A lysine near the end of a helix was the most distinctive residue of the binding site, offering both a charged tip and a long hydrocarbon stem. Beside its helix, a short loop led into a strand, and small side chains left the backbone accessible. The site belonged to a stress-response A/B barrel domain-containing protein from a fungus of the Sordariomyceta, and the design set against it was a 91-residue helical minibinder. All structures and binding effects described here, however reasonable they seem, were computed and not measured.

The target sequence was: MASKIVRITMFKLPLKEDQQKLLGFYKTLSETATKGGKPYILSLAAGPAYEDVRSQGFTLVARSEFKDMEDMKYYDDGCEAHAELKKGAKTLGVEGVMTVYYTPEVVKG

The starting design was: QRLSRREARRQLRDYANAMLWLAPDDPEVRRVMGRILRALERGEFESDEEAERTEERAERVLAREMGPGSEQYRRRKRRFRRVFDRLFLGR

In the starting model, the binder's first helix laid Trp21 against target Thr9, Phe11, Leu85, Lys86, Ala89 and Val97, with binder Ala18 resting on target Gly96. The third helix met the lysine, target Lys90, and the fourth followed the target from Thr91 to Glu95. Each mutant was made from the best design so far and compared with it.

The mutation L22K replaced a leucine in the binder's first helix that packed against target Ala89 and Lys90. Predicted affinity fell sharply, and the complex could no longer be modelled with confidence. A positive charge was probably unwelcome on a nonpolar patch flanked by the target's own lysines.

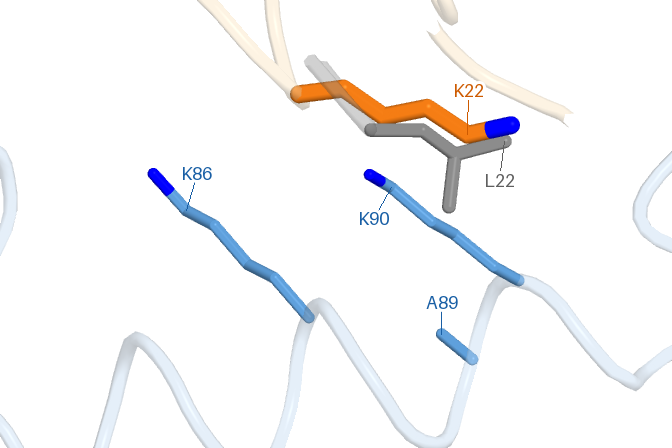
L22K beside target Lys86, Ala89 and Lys90, with the old side chain in gray, the new one in orange and target residues in blue. Throughout, dashed lines are the polar contacts of just the one model drawn; the text goes by what most predictions agree on, which may be fewer bonds.

Binder Asp14, on the same helix, lay against target Lys12 and Gly96 and formed a salt bridge with the lysine. Lengthening it by D14E lowered predicted affinity. Glutamate kept the bridge but left Gly96, while binder Ala18 gained contact with target Val97. The shorter acid seemed better sized to meet the lysine while staying close to the strand.

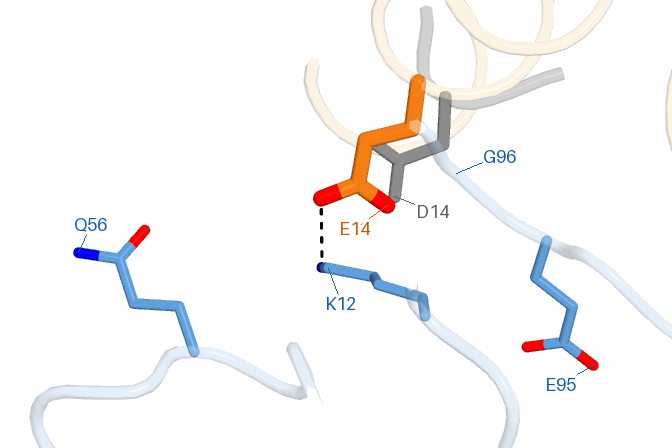
D14E with target Lys12, Gln56, Glu95 and Gly96.

A turn earlier, R10E reversed the charge of a binder arginine that only grazed target Lys12. Predicted affinity rose, and the mutation was carried forward. Glu10 formed a salt bridge with Lys12, though simply removing a positive charge from the lysine's vicinity could have accounted for the gain.

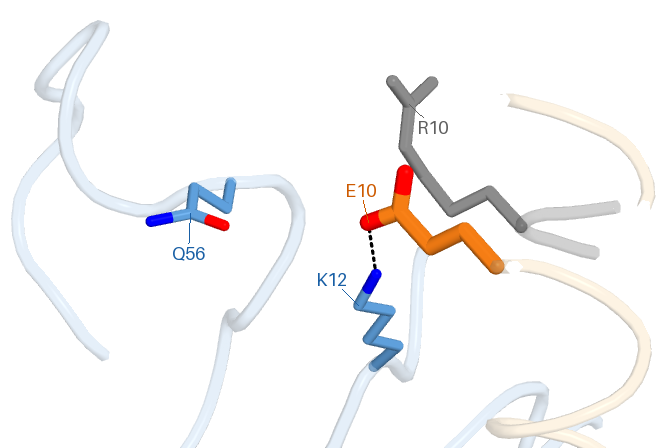
R10E with target Lys12 and Gln56.

E10Q then exchanged that bridging glutamate for its neutral amide. Predicted affinity was essentially unchanged, and Glu10 stayed. Since glutamine made only marginal contact with target Lys12 yet did about as well, the earlier gain probably owed more to losing the arginine than to forming the bridge.

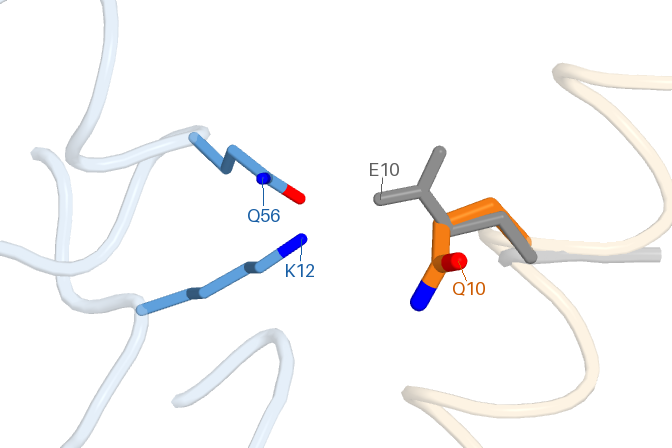
E10Q with target Lys12 and Gln56.

In the binder's third helix, E65N removed a glutamate that formed a salt bridge with target Lys90. Predicted affinity rose, making this mutant the best design so far. The backbone of Asn65 hydrogen-bonded to Lys90, and binder Arg76 moved one of its bonds from the backbone of target Val94 to that of Lys90. A neutral side chain may have let the lysine settle better among its binder neighbours than the charge pair had.

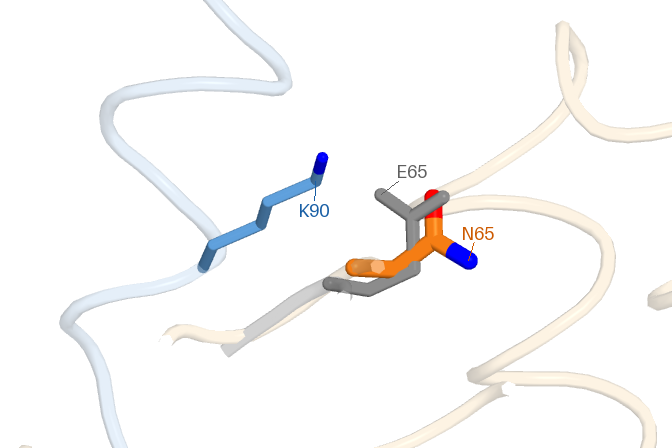
E65N with target Lys90.

R76A truncated that arginine, which reached from the fourth helix to the backbone of target Lys90 and Leu92. A large fall in predicted affinity followed. Alanine made no lasting contact, binder Trp21 left target Ala89, and binder Met66 left Lys90; Asn65 still bonded to Lys90, but no longer through its backbone. This wider loosening may have mattered more than the loss of the arginine's own bonds.

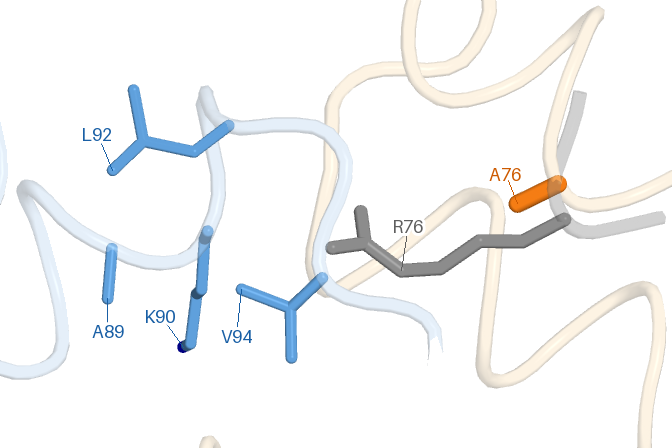
R76A with target Ala89, Lys90, Leu92 and Val94.

Arg35, in the binder's second helix, had no persistent contact with the target when R35E reversed its charge. Predicted affinity held level, and the mutation was not kept. The glutamate was also out of contact, presumably too distant for its charge to matter.

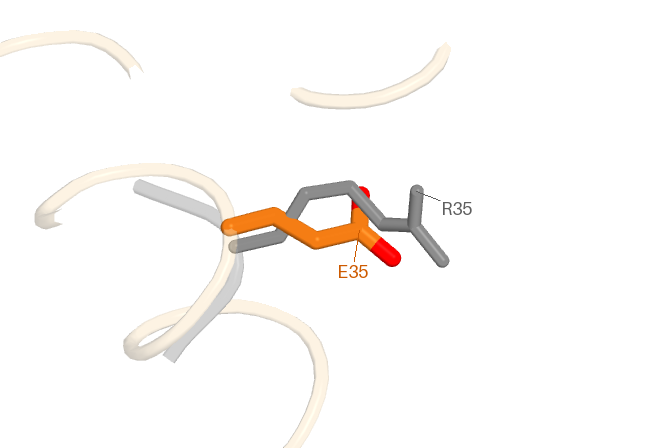
R35E, with no target residue near enough to be drawn.

The mutation E49A removed an acid from the binder's third helix, again where there was no lasting target contact. It made no appreciable difference to predicted affinity and was set aside. Alanine suits helices, but it reached nothing on the target from here.

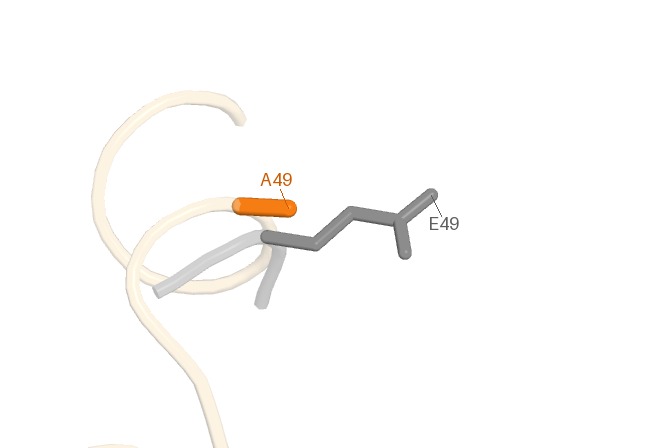
E49A, with no target residue within drawing range.

With N65D, the binder asparagine whose backbone bonded to target Lys90 became an acid of almost identical shape. Predicted affinity fell steeply. Asp65 scarcely met the lysine, and the first helix appeared to shift: binder Ala18 left target Gly96, Leu22 left Ala89, and Pro24 moved from Lys86 to Asp76. Both acids had now done worse than asparagine, suggesting that negative charge at this position disturbed the fit despite the nearby lysine.

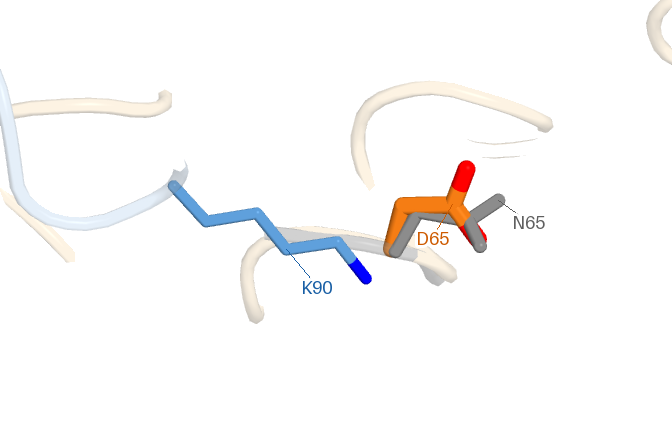
N65D with target Lys90.

The adjacent binder residue, Met66, packed against target Lys90, and M66L gave it a branched side chain. This mutant's predicted affinity fell. Leucine still touched the lysine, but the bonds to Lys90 from Asn65 and Arg76 disappeared, and Arg76 returned to the backbone of target Val94. The slender, flexible methionine probably accommodated the lysine more easily.

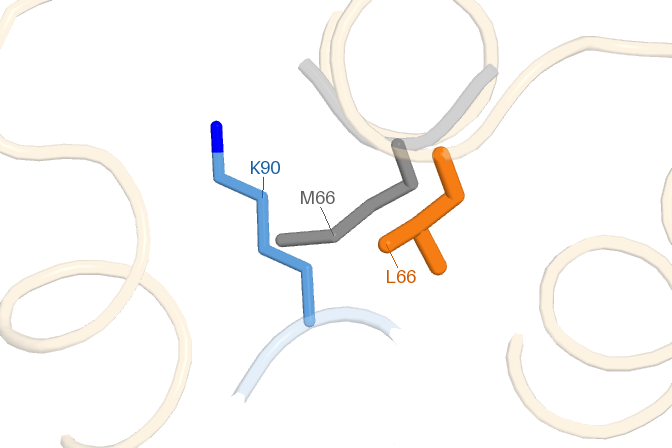
M66L with target Lys90.

L22R placed an arginine where the binder's leucine covered target Ala89 and Lys90. The fall in predicted affinity was large, and no reliable binding arrangement emerged. As with lysine, the likely cause was a long, positive side chain displacing nonpolar packing beside target Lys86 and Lys90.

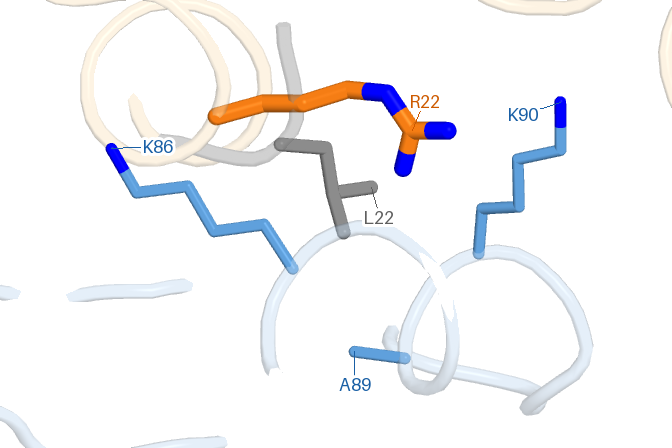
L22R with target Lys86, Ala89 and Lys90.

In the fourth helix, binder Gln72 rested on target Thr91 and Leu92. Changing it by Q72I left predicted affinity about where it was, so glutamine remained. Isoleucine touched only Thr91, and the backbone bond from Asn65 to target Lys90 was lost. Apparently neither the amide at position 72 nor that particular bond was indispensable.

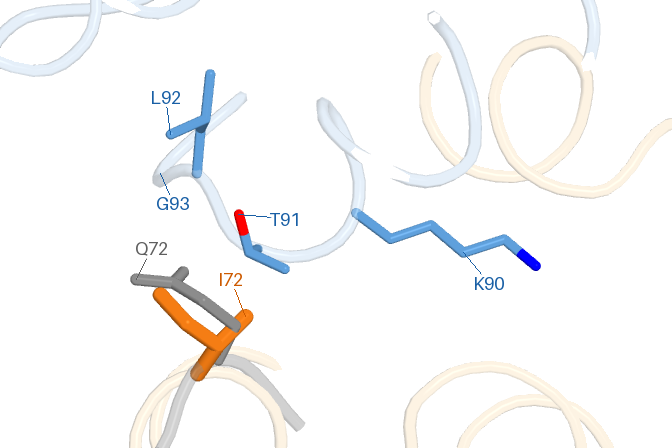
Q72I with target Lys90, Thr91, Leu92 and Gly93.

N17R enlarged a residue of the binder's first helix that just brushed target Val97. Predicted affinity fell. The arginine skimmed Val97 and Met98 without packing firmly on either. These faint contacts did not explain the result, although an unpartnered charge beside nonpolar residues may have been costly.

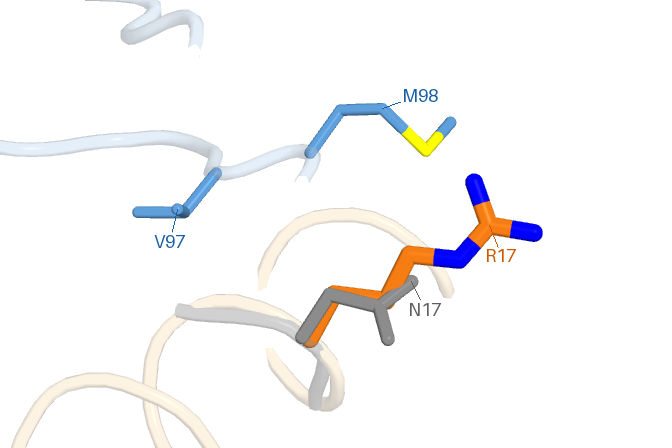
N17R with target Val97 and Met98.

Q72F introduced an aromatic ring in place of the binder glutamine lying on target Thr91 and Leu92. The result was a fall in predicted affinity. Phenylalanine kept both contacts and added Gly93, so touching more of the target was no guarantee of improvement. Because isoleucine had been tolerated, the ring's bulk was a likelier problem than its nonpolar character.

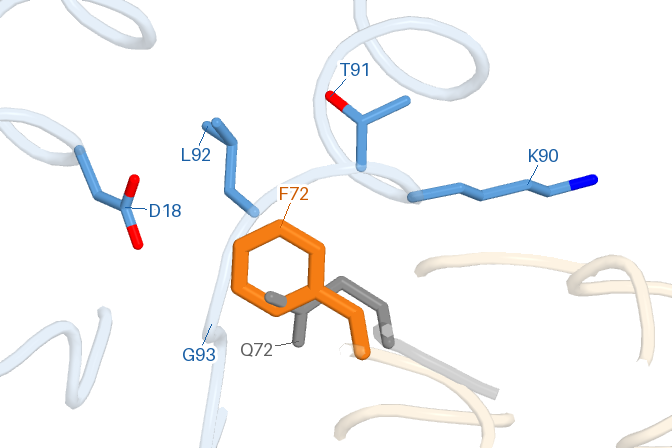
Q72F with target Lys90, Thr91, Leu92 and Gly93.

One mutant combined Y15L and R79M. Binder Tyr15, in the first helix, only skirted target Glu95, whereas Arg79, in the fourth, packed against it and formed a salt bridge. Together the mutations lowered predicted affinity. Leu15 remained marginal, Met79 had no stable contact, Met66 left target Lys90, and Arg76 switched from the Lys90 backbone to that of Val94. The lost bridge was a plausible cause, but the two mutations could not be separated.

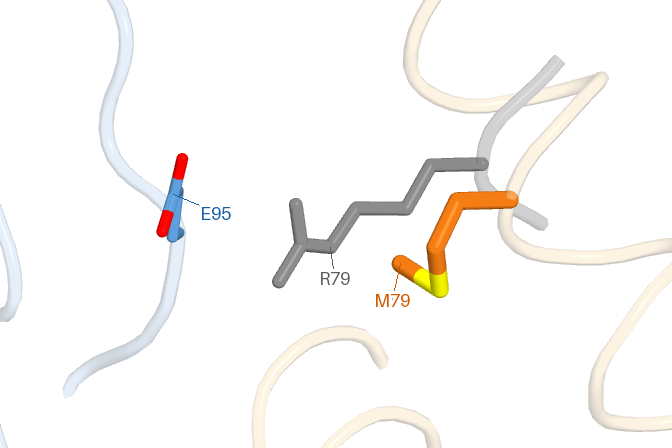
R79M with target Glu95.

E10D and L22I were also made together, shortening the binder acid paired with target Lys12 and moving the branch point of the leucine on Ala89 and Lys90. Predicted affinity fell a long way. Asp10 lost its partner, Ile22 retained only Lys90, binder Pro24 left target Lys86, and binder Asp25 came near the like charge of target Asp77. The earlier tolerance of glutamine at position 10 cast suspicion on the isoleucine, though neither mutation was tested alone.

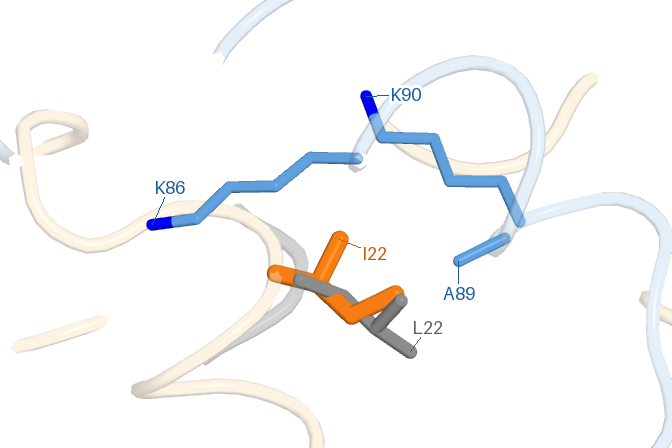
L22I with target Lys86, Ala89 and Lys90.

R79Y, made on its own, replaced the binder arginine that bridged to target Glu95. Here too predicted affinity fell. Tyrosine found no lasting contact, and Arg76 again exchanged the backbone of target Lys90 for that of Val94. Together with the methionine mutant, this suggested that position 79 needed a long, positive side chain to engage the glutamate.

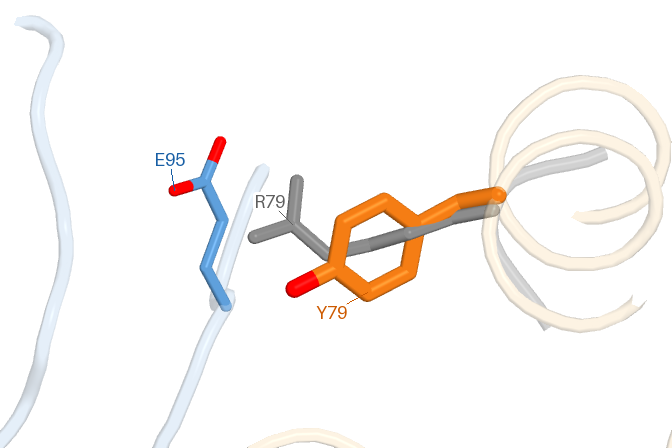
R79Y with target Glu95.

P24F and R76N together altered the binder loop proline that lay on target Lys86 and the arginine bonded to the backbone of target Lys90 and Leu92. Predicted affinity rose, and both mutations were kept. Phe24 packed against target Asp76, binder Asn76 made no persistent contact, and Arg79 gained a hydrogen bond to the backbone of target Glu95. Unlike in the alanine mutant, the packing of Trp21 and Met66 survived. Arg76 was therefore replaceable in this setting, but whether the ring, the asparagine or both produced the gain remained unresolved.

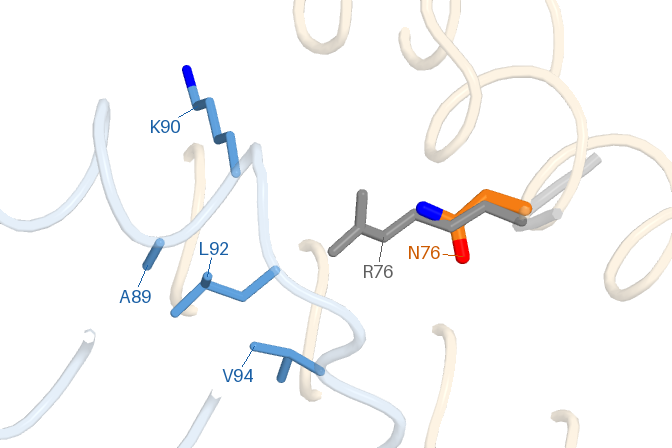
R76N with target Ala89, Lys90, Leu92 and Val94.

This mutant was the best design overall, carrying R10E, P24F, E65N and R76N. Its predicted affinity was far above that of the starting design, and its interface was modelled with confidence.

The final sequence was: QRLSRREAREQLRDYANAMLWLAFDDPEVRRVMGRILRALERGEFESDEEAERTEERAERVLARNMGPGSEQYRRNKRRFRRVFDRLFLGR

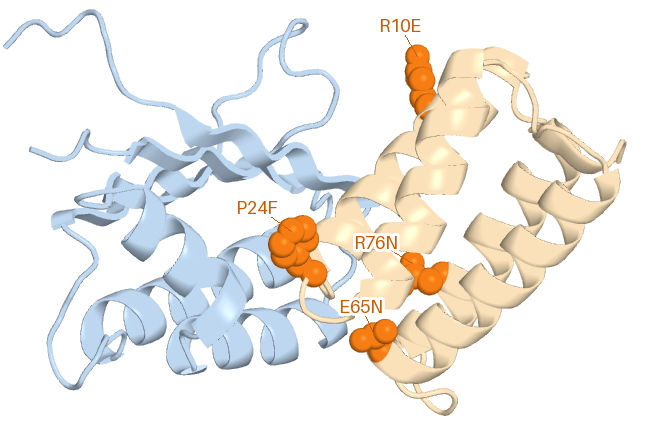
The final complex, with the target in pale blue, the binder in pale orange and side chains that differ from the start as orange spheres.

Taken together, the predictions favored a nonpolar centre on the binder's first helix. Trp21 spanned the target's helix and strands, and Ala18 fitted against Gly96, although neither was mutated. Leucine was preferred at position 22, over target Ala89 and Lys90; lysine and arginine there were strongly disfavored, and isoleucine was suspect. Around target Lys90, the preferred partners were a neutral asparagine at binder position 65 and a flexible methionine at 66, rather than an acid or a branched leucine.

At the edges, the predictions favored a short acid at binder position 14 for target Lys12, glutamate or glutamine at 10, and arginine at 79 for target Glu95. Position 72 accepted glutamine or isoleucine against target Thr91. Phe24 and Asn76 were supported only as a pair. The substitutions to avoid also included arginine at 10 or 17, phenylalanine at 72, and alanine alone at 76. Overall, the models favored a binder that preserved close packing around target Ala89 and Lys90 and used charge selectively, since a nearby opposite charge did not always make a salt bridge worthwhile.